The target is lipoate--protein ligase: MYYGEFKAPKGIIKVSLELDGTVISDINISGDFFMYPEEALDDLERLLVGAKAERAELSKLIEEFYGQRQIQAPMLTPDCFVEAIMRAVRR

The starting antibody Fv, numbered sequentially along each chain, is: VH: QVQLVQSGAEVKKPGASVKVSCKASGYNFLLYPINWVRQATGQGLEWMGWMLPLVGRTGYAQKFQGRVTMTRNTSISTAYMELSSLRSEDTAVYYCARQNRGSSSGSYGALDVWGQGTTVTVSS VL: QSVLTQPPSVSAAPGQKVTISCSGSSSYIGGRNVYWYQQLPGTAPKLLIYSNKPASSGIPDRFSGSKSGTSATLGITGLQTGDEADYYCGTSDKRIKFDTVFGGGTKLTVL

Computed backbone of the complex, before any changes:
């Protein structure tokens, strides 16, 4: 079990994850932030399972997700999630 | 209506390759895995692999590793399955199917929507 | 050989009840949802049972599913000649996160 946090200007992202080698095998993202559509966070968690826990792969996945789902999350960029995940993995 | 429409039947010689298309409509193509399943005449269903359209990530059944490639073109909501080095035992109907969401976070469900199937015949 | 075992065939008369079994290890059945697919002659498979219930409102309540230990069962009551089809159980392999595992299939004949 790995855990990381990232304090964004308008909230905090909390990440708990498990790895199988370098691959995310389970992930839970929580915290105090706004994100629309409401179901987007569950979709993001689902899409992250099976991804390598590497900055480049995570950035590509989360950036593409933001664009395709037209995410509305004030001052909460894809990089905020990438940083929270990378902090979890480094610990 | 959620729908998957596949390309037409193919006749191939041994050693060739075949590429089957699967056009999705009526849902967000990028968020649901597409699975490929084949069925030889009088036989059961054989799972070949999955592809996640958002970034093109794949997982293949061990039997097909090295021979199968699953891709997509996101601009036209179309998935592809290519099988190379064809043999007579690859003669089958090939289906694409959408994998539904599971009930828990990070889980996946049943194959809830199926294409009509594409017959591939491998003969000399 | 499938890791999920089904009888190759079953038969019953119109109006009767039939069950179709699907057996496997605890890693394939015990902790997982079991799905059932119906394949009518000459057609693509169709999701019939999601967990224990009809997968959609268009599927009659006379189709049902259940699990006990390492076995899952498809139940069909009030058999009709139109139920004559191949039936497959399926579940996800926990060791391979997206993977679907199918049973060998059961041919239902309505006599």

All structures and outcomes here are computed predictions, untested by experiment.

The first variant, heavy L30→F + L54→V + R101→G + S105→I, is predicted to bind far worse than the starting design. Originally, heavy L54 nestles among target L47, E64, F65 and Q68, and heavy L30 also meets Q68. Heavy R101 forms a salt bridge with target D43, while heavy S105 hydrogen-bonds to target E45. The new side chains cannot make those polar links, and valine may underfill the leucine's site, but no reliable pose emerges to confirm this.

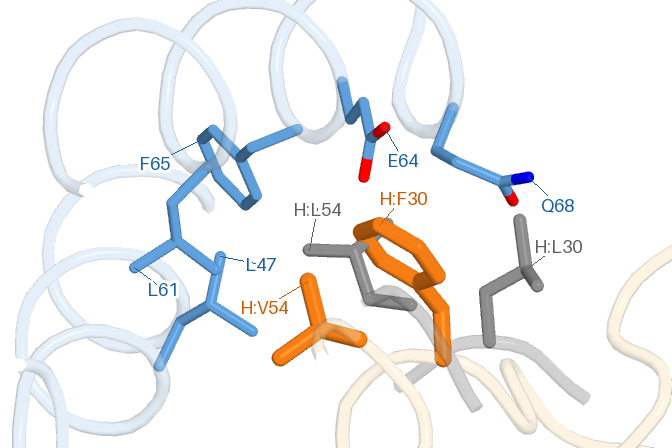
Heavy L54→V and L30→F beside target L47, L61, E64, F65 and Q68, with old side chains gray, new ones orange and target residues blue. Each close-up shows one of several predicted models, with close polar atoms joined by dashes; the text counts only contacts that most of the models share.

Heavy L52→P + S105→G + A110→G with light R32→N also gives far worse predicted binding. Heavy L52 normally rests against target L47, and proline could distort its loop, while glycine at heavy 105 removes the hydroxyl that reaches target E45. The other two positions have no stable contact to lose. The variant's placement is uncertain, so these explanations are tentative.

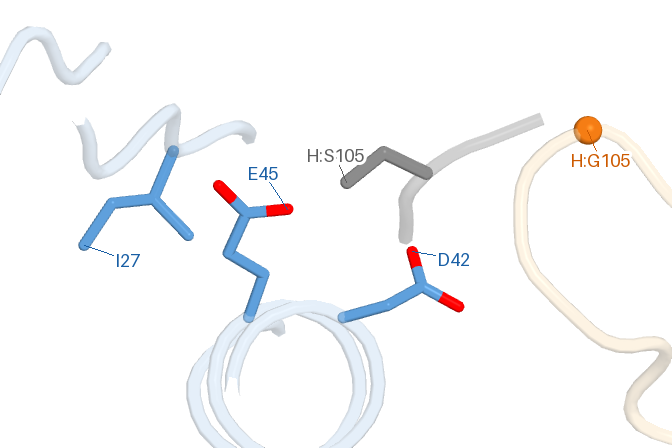
Heavy S105→G, overlaid on the earlier pose, near target I27, D42 and E45.

With heavy N28→Q + R101→N, the antibody is predicted to bind far worse. Heavy N28 only grazes target R69, so suspicion falls on heavy 101, where a short, neutral asparagine cannot replace the salt bridge to target D43. No dependable complex is obtained, and the starting sequence remains the working design.

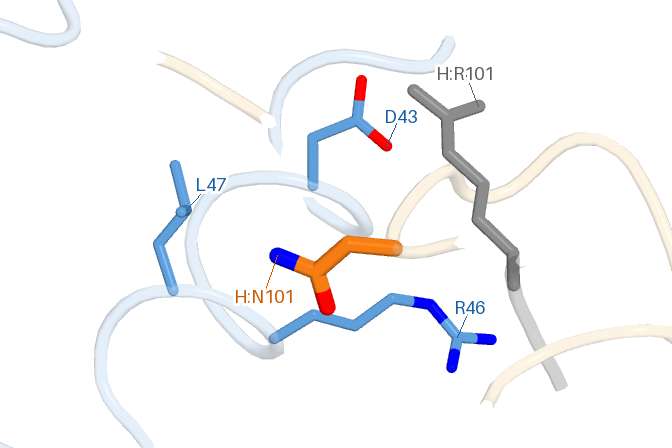
Heavy R101→N with target D43, R46 and L47.

Heavy L31→F + S104→G + Y108→F with light K97→A is predicted to bind better and becomes the working design. Where heavy L31 lay against target R69 alone, phenylalanine reaches L47, F65, Q68 and R69, plausibly burying more of this partly hydrophobic helical surface. That may outweigh two losses: heavy 108 gives up its hydrogen bond and packing with target R46, and heavy L54 leaves target L47. Heavy 104 and light 97 make at most glancing contact, before or after.

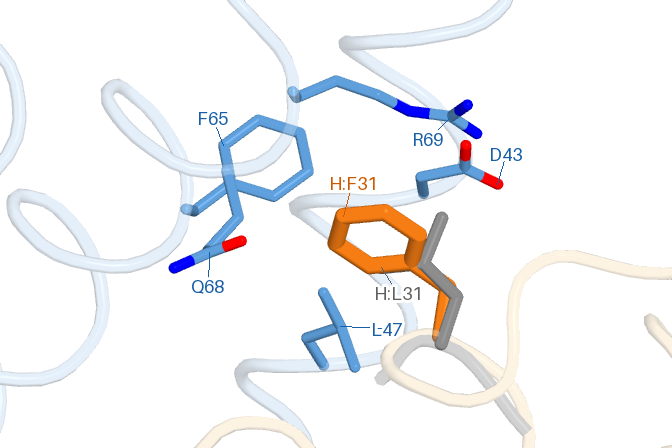
Heavy L31→F among target D43, L47, F65, Q68 and R69.

Next, heavy L30→T + F31→V + R101→A with light R95→Y makes predicted binding far worse. Valine is probably too small to span the four target residues under heavy F31, threonine offers less hydrophobic surface to target Q68, and alanine cannot pair with target D43. Light R95 had only brushed target S25. Without a trustworthy pose, the blame cannot be divided.

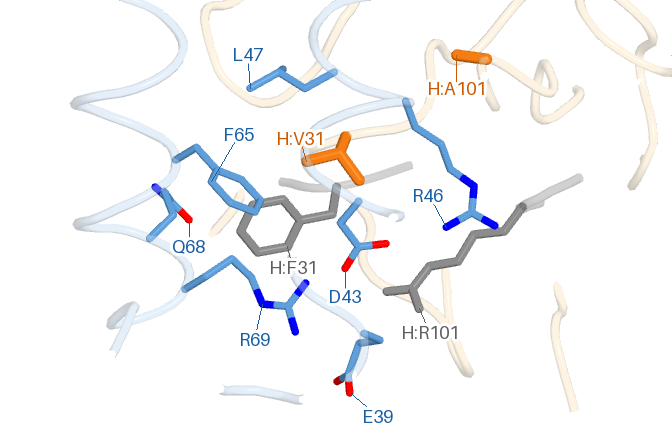
Heavy F31→V and R101→A with target E39, D43, R46, L47, F65, Q68 and R69.

The variant heavy L52→V + G109→Y is predicted to bind better, and both substitutions are kept. Tyrosine lays its ring against target V49, where glycine had no lasting contact, while the shorter heavy V52 only skims target L47. The pose also shifts. Heavy F31 gains packing against target D43 and a backbone hydrogen bond to target R46, which heavy Y32 now contacts too. Heavy R101 loses its salt bridge to target D43 but escapes the like charges of R46 and R69, so the benefit may come from the whole rearrangement.

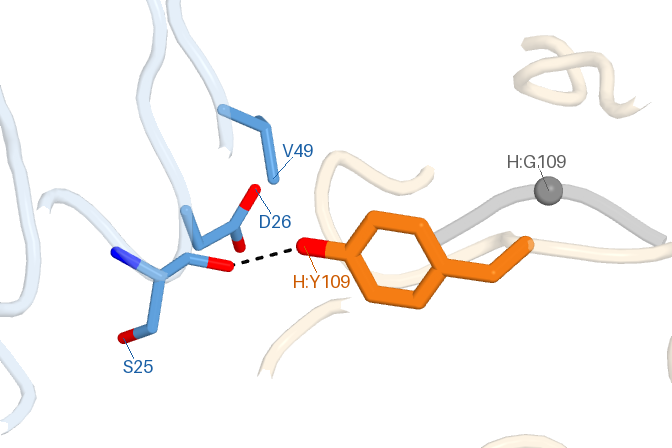
Heavy G109→Y near target S25, D26 and V49, with the old binder overlaid on the new pose.

Heavy R101→G with light G31→S + F98→V + T100→L is predicted to bind far better, and all four enter the working design. In the shifted pose, heavy R101 had formed salt bridges with target D26 and E45. Glycine trades these for a backbone hydrogen bond to target R46, and heavy F108 settles onto target D26, I27 and E45, perhaps using the vacated space. Light 98 moves from target V49 to G50, while light 31 and 100 make no stable contact. Heavy R101→G also appeared in the first variant, so its value may depend on the pose and the accompanying substitutions.

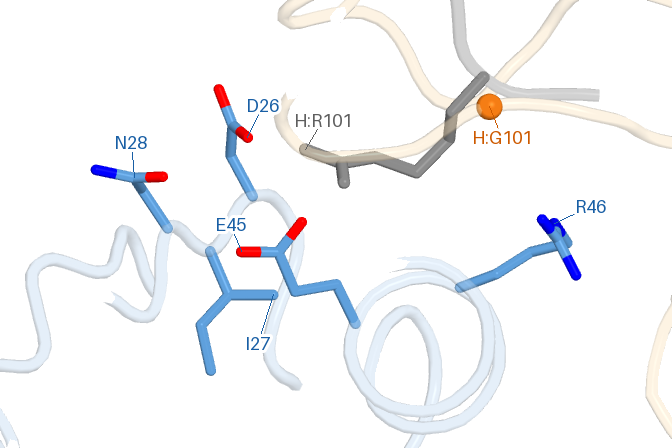
Heavy R101→G with target D26, I27, N28, E45 and R46.

For heavy Q99→G with light N33→H, predicted binding is far worse. Direct contacts do not explain it: heavy 99 grazes target R46 either way, and light 33 has no consistent partner. The losses lie elsewhere, as heavy G101 drops its hydrogen bond to target R46 and heavy F108 lifts off target I27 and E45, suggesting an indirect effect on loop shape.

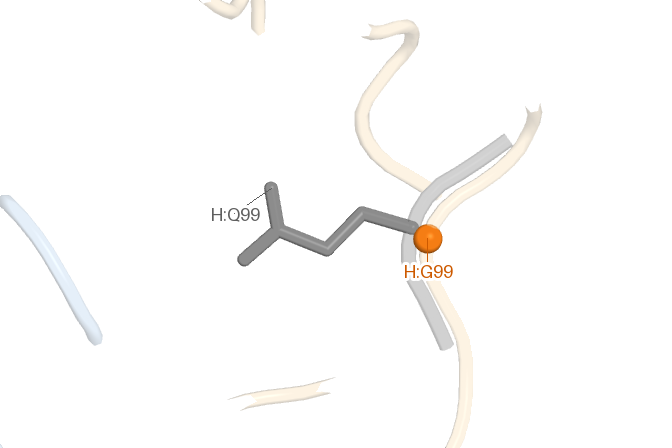
Heavy Q99→G, with no target residue near enough to draw.

Heavy F31→W + L54→K + F108→D with light A97→R is predicted to bind far worse. Three nonpolar side chains become charged: heavy L54 by target L47 and F65, heavy F108 on a patch including target D26 and E45, and light A97 on target V23. Burying charge is generally costly, and aspartate could be repelled by that acidic patch. Tryptophan may also crowd the heavy 31 site, although the variant cannot be placed reliably.

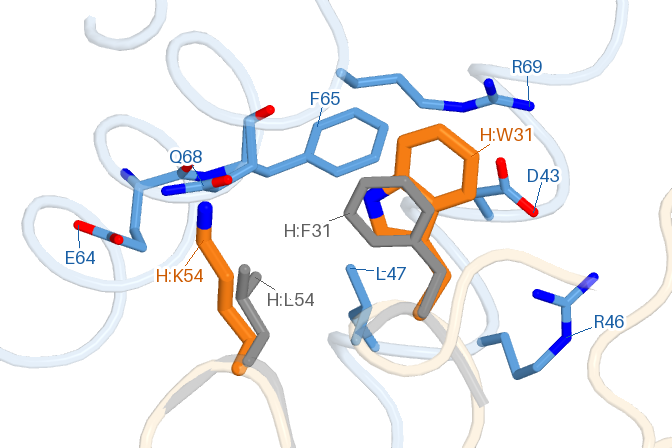
Heavy F31→W and L54→K, overlaid on the earlier pose, with target D43, R46, L47, E64, F65, Q68 and R69.

Combining heavy F31→L + Y32→S + S103→V with light A97→K gives far worse predicted binding. Two rings disappear, those of heavy F31 on the target helices and heavy Y32 on target R46. Valine lacks the hydroxyl with which heavy S103 bonds to target D42, and lysine brings charge toward target V23. Any of these could matter, and the bound arrangement is unresolved.

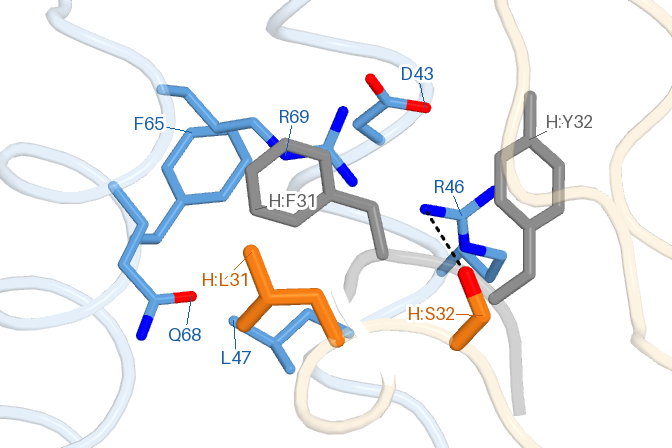
Heavy F31→L and Y32→S beside target D43, R46, L47, F65, Q68 and R69.

Heavy Y32→W + L54→T + F108→N with light A97→K is likewise predicted to bind far worse. Heavy L54 and F108 each cover several target residues, which smaller polar side chains would probably cover poorly. Bulkier residues also replace those facing target R46 and V23. No convincing pose is available to separate these effects.

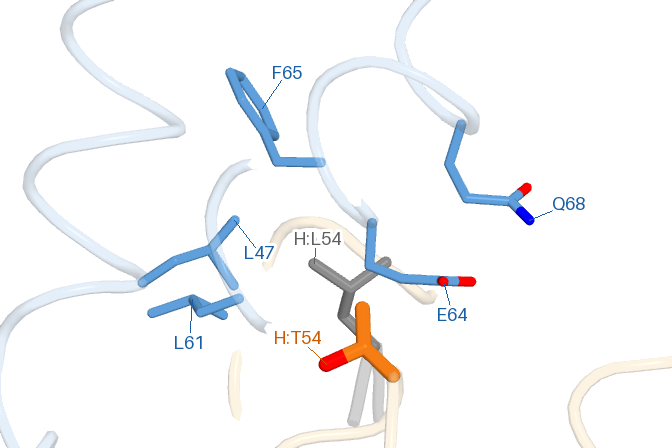
Heavy L54→T, overlaid on the earlier pose, with target L47, L61, E64, F65 and Q68.

Heavy Q99→G + N100→G is predicted to bind better and becomes the working design. Both original residues merely brush target R46, so the effect seems indirect: glycines may let the heavy CDR3 loop bend differently. Heavy S105 now hydrogen-bonds to target D26 and the backbone of I27, and also packs against I27. In exchange, heavy G101 loses its bond to target R46, and heavy F108 leaves target D26 and I27. Heavy Q99→G fared poorly alongside light N33→H, a reminder that a combination's outcome need not apply to each member.

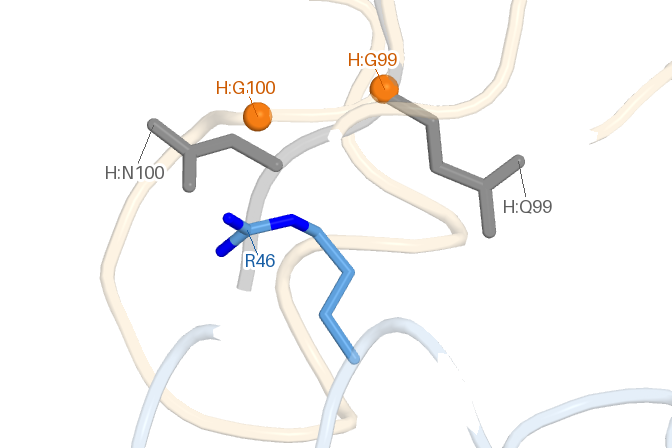
Heavy Q99→G and N100→G near target R46.

With heavy G104→S + Y109→G + D112→E and light R32→S, predicted binding is far worse. Removing the heavy Y109 side chain erases its hydrogen bond to the target S25 backbone and its packing on V49, and light 32 loses a salt bridge to target D20. Heavy 104 stays marginal and heavy 112 uninvolved, but heavy S105 slips off target I27 and E45. A new backbone bond from light A97 to target D20 apparently cannot compensate.

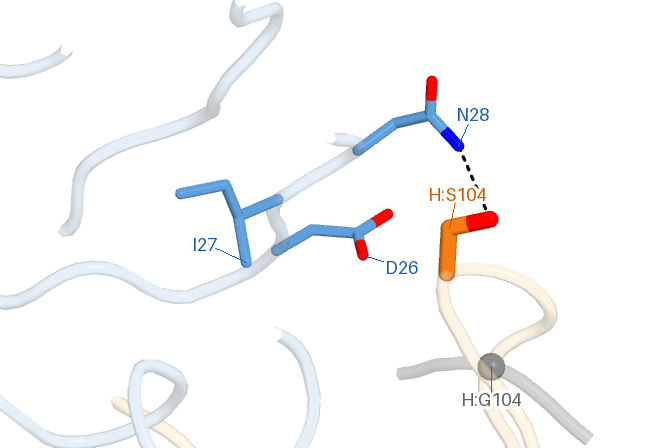
Heavy G104→S near target D26, I27 and N28, with the old binder overlaid on the new pose.

The pair heavy G104→P + Y109→M is predicted to bind far worse. Methionine, though hydrophobic, keeps neither of the tyrosine's contacts. Proline only skims target D42 and E45, yet its rigidity may displace heavy S105, which loses its hold on target D26 and I27. Light A97 again gains its backbone bond to target D20.

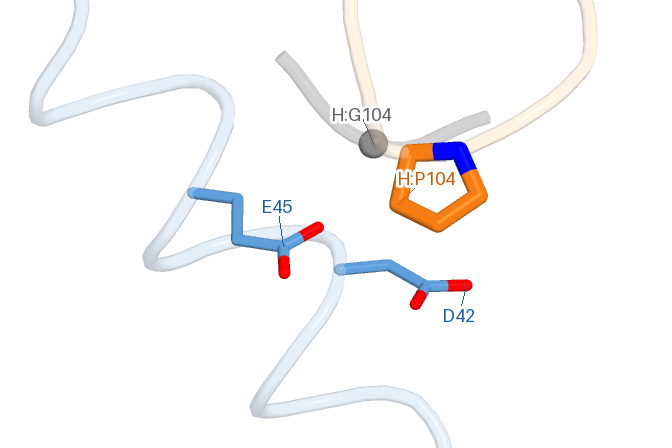
Heavy G104→P beside target D42 and E45.

Heavy G104→S + G106→S + F108→Y with light A97→K is predicted to bind far worse. Locally, tyrosine looks useful, adding a hydrogen bond to the target I27 backbone and packing on E45, while light 97 switches from target V23 to S25. However, heavy S105 loses its bonds to target D26 and I27, and neither new serine makes a stable contact. Replacing the flanking glycines may restrict the loop, or tyrosine may compete for the same target backbone.

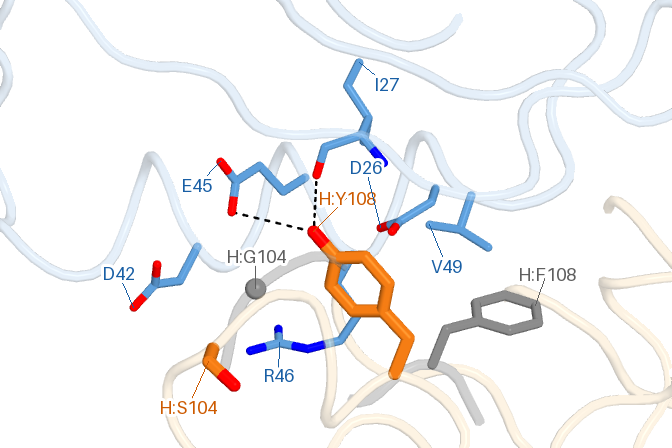
Heavy F108→Y and G104→S with target D26, I27, D42, E45, R46 and V49.

For heavy R57→H + G104→H + F108→L + Y109→S, the prediction is far worse binding. Heavy R57 hydrogen-bonds to the backbone of target L47, V49 and G50, a network the shorter histidine does not reproduce. Heavy L108 keeps target V49 but loses R46, and heavy S109 falls out of contact. Although heavy H104 gains a hydrogen bond to target N28, heavy S105 again lets go of target D26 and I27.

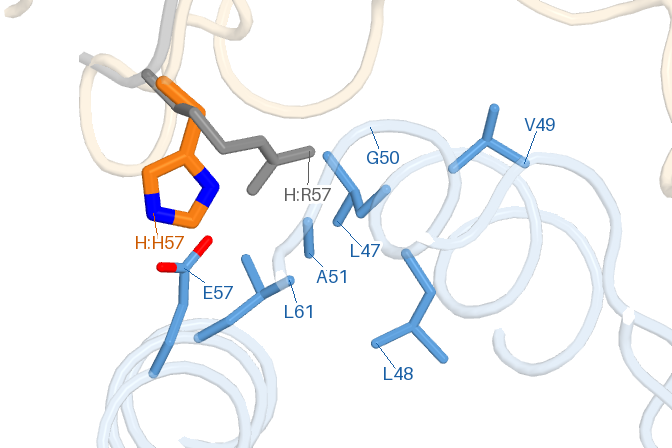
Heavy R57→H with target L47, L48, V49, G50, A51, E57 and L61.

The best design overall carries heavy L31→F + L52→V + Q99→G + N100→G + R101→G + S104→G + Y108→F + G109→Y and light G31→S + K97→A + F98→V + T100→L. It is predicted to bind far better than the start, with a confidently modelled interface.

Its sequence is: VH: QVQLVQSGAEVKKPGASVKVSCKASGYNFLFYPINWVRQATGQGLEWMGWMVPLVGRTGYAQKFQGRVTMTRNTSISTAYMELSSLRSEDTAVYYCARGGGGSGSGSFYALDVWGQGTTVTVSS VL: QSVLTQPPSVSAAPGQKVTISCSGSSSYIGSRNVYWYQQLPGTAPKLLIYSNKPASSGIPDRFSGSKSGTSATLGITGLQTGDEADYYCGTSDKRIAVDLVFGGGTKLTVL

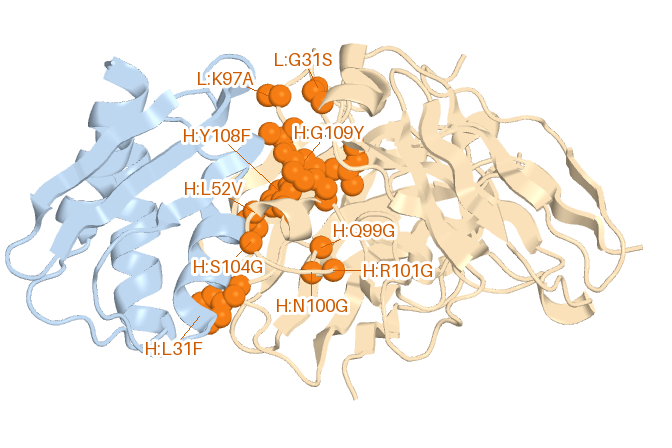
The final complex, with the target pale blue, the binder pale orange and side chains that differ from the start as orange spheres.

Against the target's helices, the predictions favor nonpolar and aromatic side chains: phenylalanine at heavy 31 and leucine at heavy 54 around target F65 and Q68, supported by heavy L30 and V55, with heavy Y32 on target R46. Around target V49, they favor the rings of heavy F108 and Y109 and a compact light V98, with light A97 nearby on target V23.

The preferred polar contacts often reach target backbone: heavy R57 to L47, V49 and G50, heavy Y109 to S25, and heavy S105 to I27. Light R32 adds a salt bridge to target D20. A glycine-rich heavy CDR3 appears to position S105, since every variant replacing heavy G104 loses that serine's hold on target I27.

The predictions disfavor charged or small polar residues at heavy 54 and 108, long basic residues at light 97, and removing the rings at heavy 31 and 109. Because substitutions always come in groups, each of these preferences remains an inference.